Shaping a nanobody to an M48 family metalloprotease

The target is an M48 family metalloprotease from Lactobacillus, or possibly one domain of it. The site combines strand residues with neighbouring loops and a short helical stretch, and the binder is a nanobody of 122 residues.

Target sequence: MRNLGKEELIEYLLNYAFKQSLSYILVKGETYDPALSFKNAHKMVINTNWHTSNELPFIIGHEIGHLMLGDSGIAY

Starting nanobody: DVQLVESGGGSVQAGGSLRLSCAASGRTSGIEVMAWFRQAPGKEREFVVAILIDDGSTSYADSVKGRFTISVDNAKDTVYLQMNSLKPEDTAVYYCAAVGWDSETGEYLYYWGLGTQVTVSS

The two are predicted to dock like this:
């Protein structure tokens, strides 16, 4: 058993999103361009050129959280 | 290439309204998202609203929900931002943005306008 690296964790999260019927656009933006999410369309936009690439798994997880739980994030 | 040109900025008093426009030109057929961002002096640029061109789905920042409305014209090359019940904290340069497939690079890119100033006085 081994720890997931950054690239493996990104792949895991994108595969998880696919299994949840979430769609995504991987955009090559400028280094500070943002991620976006569209709750009703179940779609997210991820900047693959984000200035701190180690943050990408957390950014993807955060956007998945928006799409799965909504901004209310409260008791379902 | 895609060029985005904002217009409609100006000065209003608190409680007033403004309507911003963003015209897209160039190779616009690949655009899938249009959005508005804003940047106040001394602050980082922040998300305001976005719309998916294909189905009209929207995403609003919490701070503008119920006050701002994004819409797109029939040709889907112009997006509007109707800003109602404006507050001094809405004062910023408003930037139009688009996300689209760029056939020259073979990847999705962000495109940005130059911005239009909105000033809300108390």
């Amino acid at each position: 058993m081994r720890n997931l690296g950054k690239e493996e964790l990104i792949e895991y999260l994108l595969n998880y999103a696919f299994k949840q019927s979430l769609s995504y656009i991987l955009v090559k933006g400028e280094t500070y361009d943002p991620a976006l999410s569209f709750k009703n369309a179940h779609k997210m936009v991820i900047n693959t050129n984000w200035h701190t690439s180690n943050e990408l798994p957390f950014i993807i997880g955060h956007e998945i959280g928006h799409l799965m739980l909504g901004d209310s994030g409260i008791a379902y | 290439d895609v060029q985005l040109v904002e217009s409609g900025g100006g000065s209003v008093q608190a409680g007033g309204s403004l309507r911003l426009s963003c015209a897209a030109s160039g190779r616009t057929s690949g655009i899938e998202v249009m959005a508005w961002f804003r940047q106040a002096p001394g602050k980082e640029r922040e998300f305001v609203v976005a719309i998916l061109i294909d189905d009209g789905s929207t995403s609003y920042a919490d701070s503008v929900k119920g006050r701002f409305t994004i819409s797109v014209d029939n040709a889907k090359d112009t997006v509007y931002l109707q800003m109602n019940s404006l507050k001094p904290e809405d004062t910023a340069v408003y930037y139009c943005a688009a996300v689209g497939w760029d056939s020259e690079t073979g990847e999705y890119l962000y495109y940005w306008g130059l911005g239009t100033q909105v000033t809300v006085s108390s």

Residues are numbered sequentially along each chain, not by an antibody scheme. All structures and changes in binding described here are predictions, not measurements. Each candidate is made from the working design, the best so far, and compared with it.

The first candidate has valine in place of Ala50, a CDR2 residue resting against the target's Phe38. Relative to the starting design, the predicted interaction is weaker. Valine still touches Phe38, but the binder's Ser59 loses its hydrogen bond to the target backbone and its Glu32 leaves the target's Ile25. Despite new contacts from the framework, the branched side chain seems to unsettle a close fit.

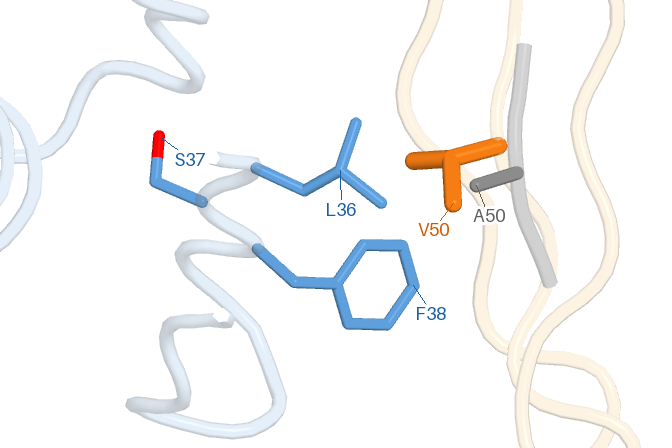
Valine in place of Ala50 beside target Leu36, Ser37 and Phe38, with the old side chain gray, the new one orange and target residues blue. Throughout, dashed lines are the polar contacts of just the one model drawn; the description keeps to bonds found in a majority of the models.

The next candidate has two CDR2 mutations: glutamate in place of Leu52, which lies against target Phe38 and Lys43, and isoleucine in place of Ser57, which grazes target Phe38 and Ala41. The pair is predicted to hurt binding. Glu52 forms a salt bridge with Lys43, and Ile57 meets target Asn40 and Ala41. The bridge may not repay the cost of putting a charge against an aromatic ring, though either mutation could be responsible.

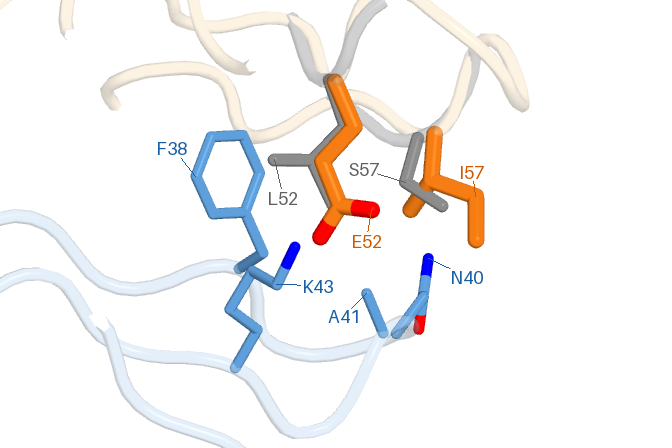
Glutamate in place of Leu52 and isoleucine in place of Ser57, with target Phe38, Asn40, Ala41 and Lys43.

Asparagine in place of Ser59 comes with lysine in place of Tyr110. The CDR2 serine touches target Phe38 and hydrogen-bonds to the backbone of target Ser37, while the CDR3 tyrosine lies on target Val27 and Asp33. The target is expected to be bound better, and this becomes the working design. Asn59 keeps the serine's contacts, adds a hydrogen bond to the backbone of target Gly73 and reaches Ile74. Lys110 forms a salt bridge with Asp33. Both additions plausibly help, although the binder's Tyr108 loses a backbone hydrogen bond.

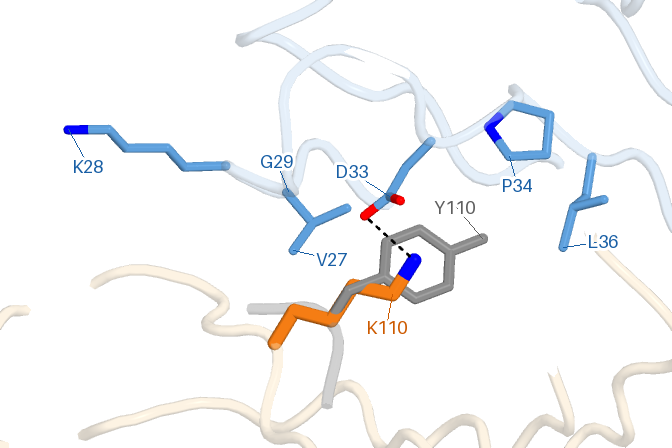
Lysine in place of Tyr110, with target Val27, Gly29 and Asp33 among the residues drawn.

Leucine in place of Ile51 is paired with threonine in place of Ser57. In the working design, Ile51 only brushes target Phe38, while Ser57 now rests on it. The modelled interaction becomes weaker. Thr57 adds contact with target Ala41 and Tyr108 regains its backbone bond, but the binder's Glu32 loses a salt bridge to target Lys43. The contacts offer no clear explanation.

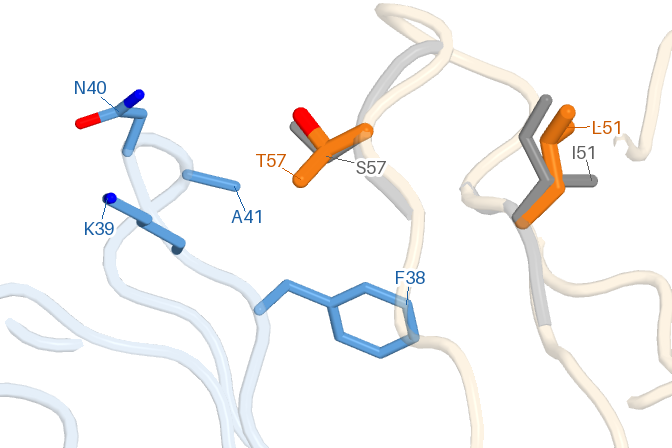
Threonine in place of Ser57 and leucine in place of Ile51, near target Phe38 and Ala41.

Another candidate has tyrosine in place of Glu32 in CDR1 and methionine in place of Val99 in CDR3. The glutamate touches target Ile25 and pairs with Lys43, and the valine sits on target Val27. Together the mutations hurt predicted binding badly. The model cannot place this nanobody reliably, so no new contacts can be read. Two larger side chains may crowd the same strand surface.

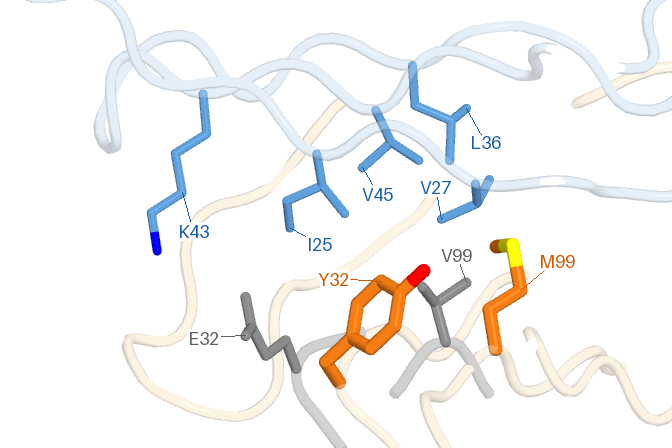
Tyrosine in place of Glu32 and methionine in place of Val99, with target Ile25, Val27 and Lys43.

Leucine in place of Gly100 alters a CDR3 position with no lasting target contact. The target is predicted to be bound better, and the mutation is carried forward. The leucine also stays clear of the target, but the binder's Tyr108 recovers its backbone hydrogen bond with target Lys28, and its Leu109 settles against that lysine. Framework Phe37 gains target Asp33, while the Glu32 salt bridge is lost. Replacing a flexible glycine may steady the loop in a useful shape.

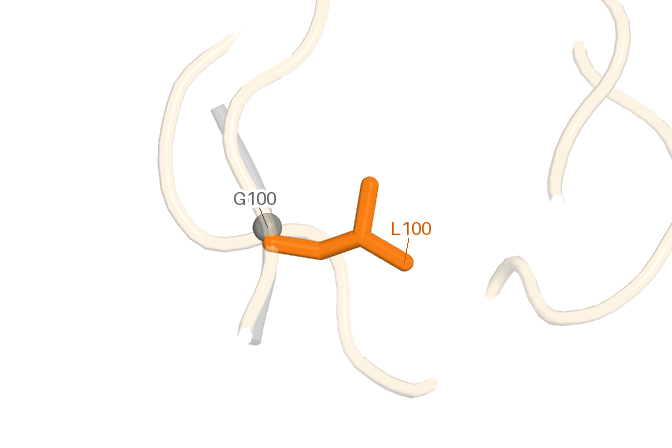
Leucine in place of Gly100, with no target residue near enough to be drawn.

Glutamate in place of Thr58, a CDR2 residue at the edge of target Phe38, accompanies methionine in place of Val99, which covers target Val27. The computed interaction is weaker. Met99 extends to target Val45, but the binder's Glu32 comes off Ile25, and Glu58 only skims the surface. The methionine may displace its neighbours. It does allow a defined complex here, which casts suspicion on tyrosine at binder position 32 in the earlier pair.

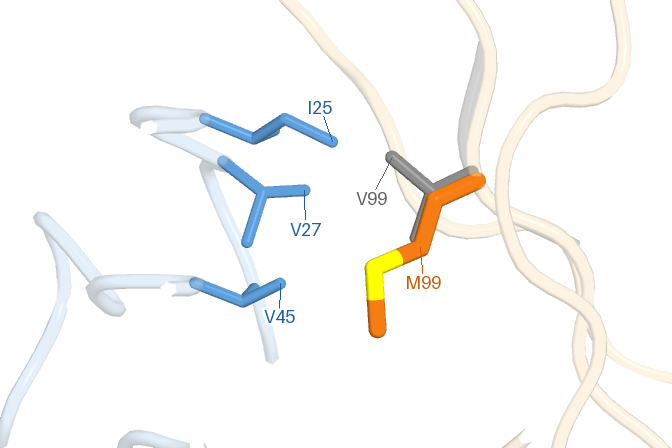
Methionine in place of Val99, with target Ile25, Val27 and Val45.

Three mutations come together: threonine in place of Asp55, arginine in place of Ser103 and serine in place of Thr105. The CDR2 aspartate brushes target Asn40 and Ala41, and the two CDR3 residues make no consistent contact. The set neither helps nor hurts predicted binding, and it is not kept. Thr55 just reaches Ala41 and the others remain off the target, which probably explains the indifference.

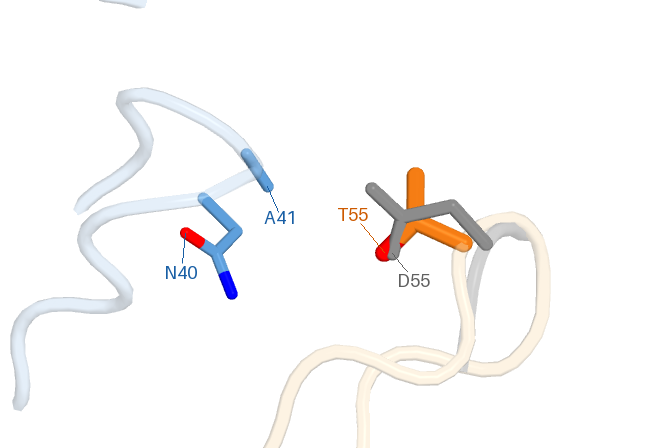
Threonine in place of Asp55, near target Asn40 and Ala41.

Serine in place of Asn59 and tyrosine in place of Lys110 restore two starting residues. The asparagine links the backbones of target Ser37 and Gly73, and the lysine pairs with target Asp33. The target is expected to be bound far worse. Ser59 reaches neither Gly73 nor Ile74, and Tyr110 lies over target Val27, Gly29 and Asp33 without a salt bridge. The lost polar interactions are the likely cause, though their shares cannot be separated here.

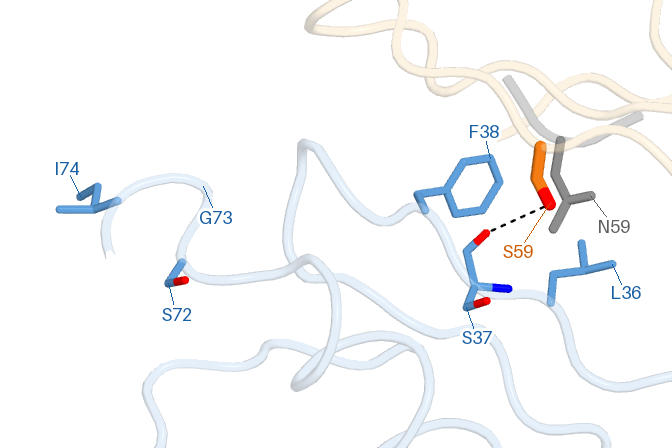
Serine in place of Asn59, with target Ser37, Phe38, Gly73 and Ile74.

The next candidate carries phenylalanine in place of Leu52, tyrosine in place of Ser57 and phenylalanine in place of Tyr108. The first two old residues touch target Phe38, with Leu52 also on Lys43. Tyr108 covers target Ile25 and Val27 and bonds to the Lys28 backbone. The predicted interaction is much weaker. Phe108 keeps those contacts, Phe52 spreads to target Ile25 and Val45, and Tyr57 meets Asn40 and Ala41. Meanwhile the binder's Glu32 loses Ile25 and its Asn59 loses Ile74, suggesting that the added bulk pushes other residues away.

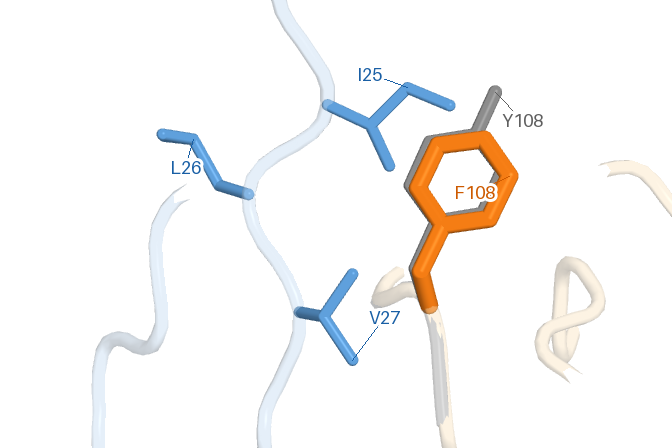
Phenylalanine in place of Tyr108, with target Ile25, Leu26 and Val27.

Phenylalanine in place of Leu52, the residue against target Phe38 and Lys43, is also combined with aspartate in place of Glu107, which lies along target Lys28. This pair is computed to hurt binding greatly. The shorter Asp107 scarcely reaches Lys28, and Phe52 again touches Ile25 as the binder's Glu32 leaves it. New salt bridges from binder Asp54 and Asp55 to Lys43 do not compensate. Phe52 is a suspect in both candidates, but is never tested alone.

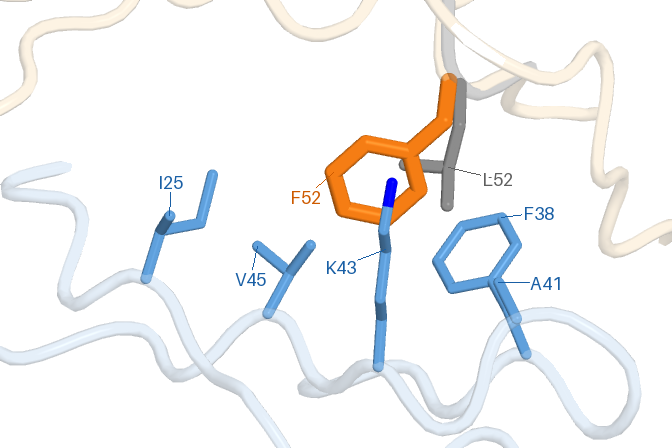
Phenylalanine in place of Leu52, with target Ile25, Phe38, Lys43 and Val45.

Aspartate in place of Thr58 comes with lysine in place of Leu109. The threonine grazes target Phe38, and the CDR3 leucine rests on target Lys28. The target is predicted to be bound about as well as before, so the working design stands. Both new residues make only glancing contact, which suggests that the leucine's packing contributes little.

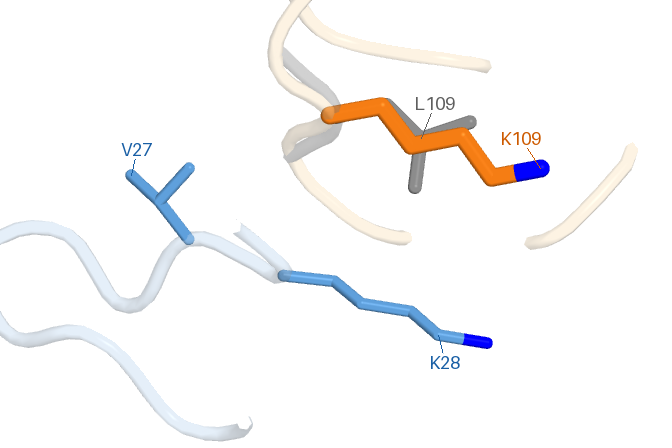
Lysine in place of Leu109, near target Val27 and Lys28.

Another candidate has serine in place of Gly30, threonine in place of Asp55 and tryptophan in place of Thr58. The CDR1 glycine has no steady partner, Asp55 brushes target Asn40 and Ala41, and Thr58 brushes Phe38. The modelled interaction is stronger, and all three mutations enter the working design. Ser30 remains off the target, Thr55 skims Ala41, and Trp58 skims Phe38 and Ser72. These faint contacts do not explain the gain, and no single mutation can be credited.

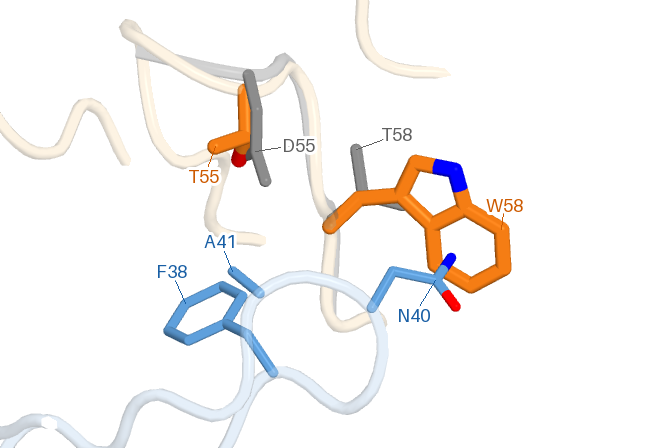
Tryptophan in place of Thr58 and threonine in place of Asp55, with target Phe38, Asn40 and Ala41.

Tyrosine in place of Ala50 is joined by valine in place of Leu52 and isoleucine in place of Tyr108. The alanine and leucine both meet target Phe38, and Tyr108 now spans target Ile25, Leu26 and Val27. The combination severely hurts predicted binding, and no dependable complex emerges. A large ring at position 50, where even valine is unfavourable, is a plausible cause, but two other contact residues change with it.

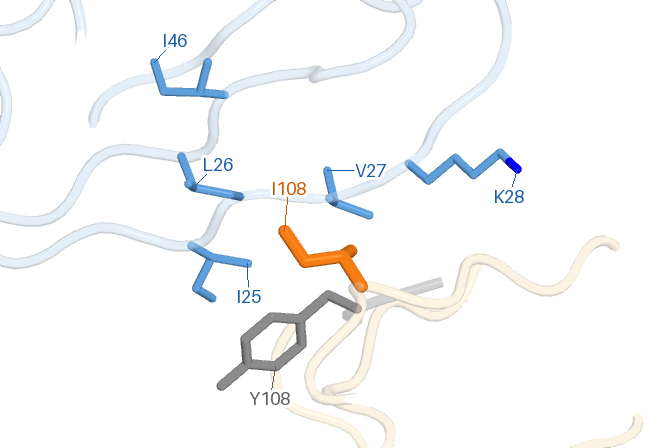
Isoleucine in place of Tyr108, laid onto the earlier design's pose, with target Ile25, Leu26, Val27 and Lys28.

Isoleucine in place of Tyr108 is then tested alone, removing the ring that spans target Ile25 to Val27. The target is expected to be bound worse. Ile108 keeps Ile25, Val27 and the backbone bond to Lys28, but loses Leu26. A broad ring apparently covers this strand better than a branched aliphatic side chain.

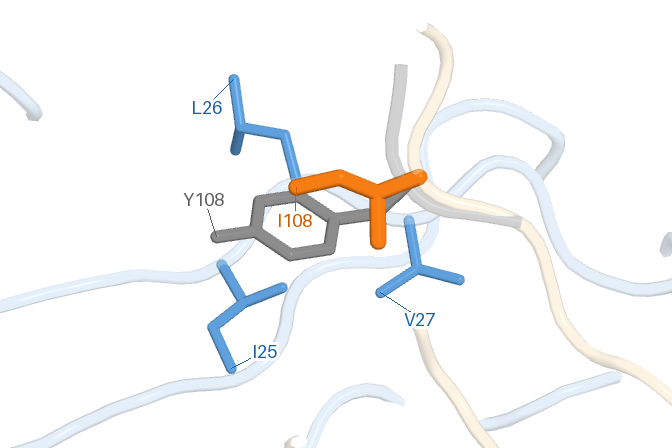
Isoleucine in place of Tyr108, with target Ile25, Leu26 and Val27.

Glycine in place of Asp54, asparagine in place of Thr55 and glycine in place of Tyr108 form another set. Asp54 has no lasting contact, Thr55 grazes target Ala41, and Tyr108 lies along the target strand. The predicted interaction is far weaker. Gly108 makes only a backbone hydrogen bond, now to target Leu26, and the binder's Leu109 leaves Lys28. Since the CDR2 contacts hardly change, the missing ring is the likeliest reason.

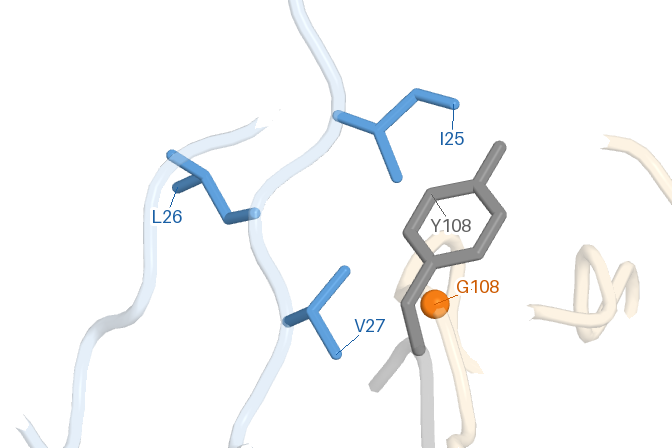
Glycine in place of Tyr108, with target Ile25, Leu26 and Val27.

The next candidate has tyrosine in place of both Ile51 and Leu52, with lysine in place of Tyr108. Ile51 brushes target Phe38, Leu52 meets Phe38 and Lys43, and Tyr108 covers Ile25 to Val27. These mutations are computed to hurt binding greatly, leaving the nanobody's placement uncertain. Crowding in CDR2 and a charge on a hydrophobic strand could each contribute.

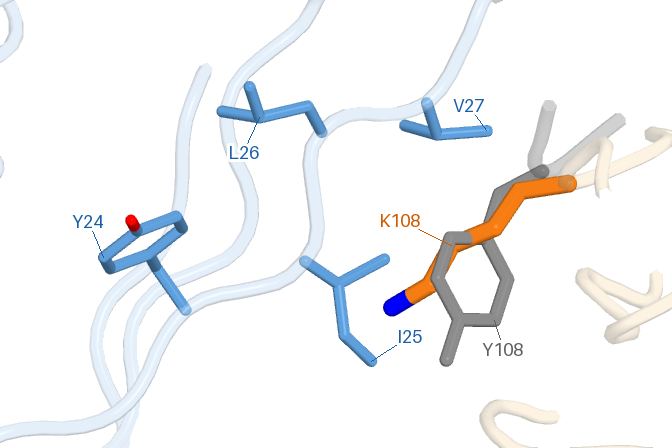
Lysine in place of Tyr108, laid onto the earlier design's pose, with target Tyr24, Ile25, Leu26 and Val27.

Aspartate in place of Lys110 reverses the charge of the residue paired with target Asp33. The target is predicted to be bound far worse. The nanobody adopts a different pose, with Asp110 against target Phe38, Lys39 and Asn40 and hydrogen-bonded to Lys39, Asn40 and Ser72. Repulsion from Asp33 probably disfavours the original arrangement, and the new bonds do not make up for it.

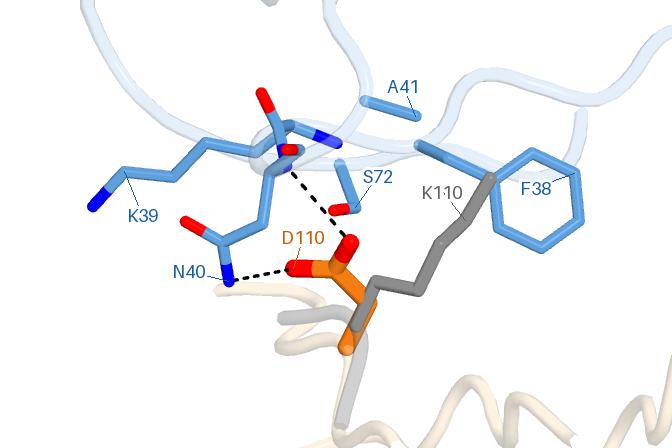
Aspartate in place of Lys110, with the old binder laid onto the new pose near target Phe38, Lys39, Asn40 and Ser72.

Serine in place of Asn59, by itself, shortens the side chain that bonds to target Ser37 and Gly73 and touches Phe38 and Ile74. The modelled interaction is much weaker. Serine retains only the Phe38 contact. This isolates the value of the asparagine, whose longer amide side chain seems suited to joining two separate stretches of target backbone.

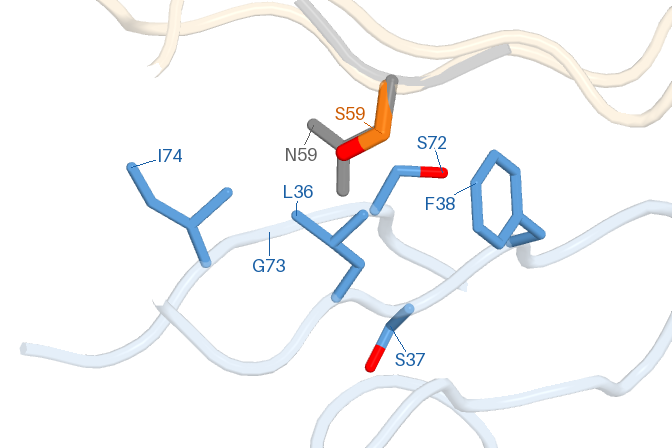
Serine in place of Asn59, with target Ser37, Phe38, Gly73 and Ile74.

The best design overall carries Ser30, Thr55, Trp58, Asn59, Leu100 and Lys110. It is predicted to bind far better than the starting nanobody, with a confidently modelled interface.

Final nanobody: DVQLVESGGGSVQAGGSLRLSCAASGRTSSIEVMAWFRQAPGKEREFVVAILIDTGSWNYADSVKGRFTISVDNAKDTVYLQMNSLKPEDTAVYYCAAVLWDSETGEYLKYWGLGTQVTVSS

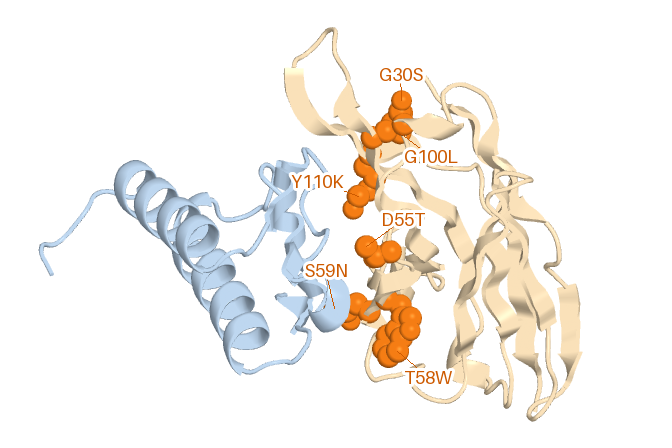
The whole final complex, with the target pale blue, the binder pale orange and side chains that differ from the start as orange spheres.

Against this target, the predictions favour asparagine at binder position 59, bonding to the backbones of target Ser37 and Gly73, and lysine at 110, facing target Asp33. They favour tyrosine at 108 along the target strand from Ile25 to Val27, with its backbone bonded to Lys28. Around target Phe38, the favoured binder residues are modest in size: Ala50, Leu52 and Ser57. The binder's Glu32, Val99 and Glu107 meet target Ile25, Val27 and Lys28 respectively, and its framework Phe37 and Phe47, never varied, cover the region around target Pro34. Leucine at 100 is preferred to glycine, probably because it supports CDR3.

The predictions argue against valine at binder position 50, serine at 59, aspartate at 110 and loss of the ring at 108. With less certainty, since these mutations come only in combinations, they also disfavour larger side chains at 32, 52, 57 and 99. An extra contact or salt bridge is not enough to improve predicted binding, especially when it comes at the expense of the existing fit.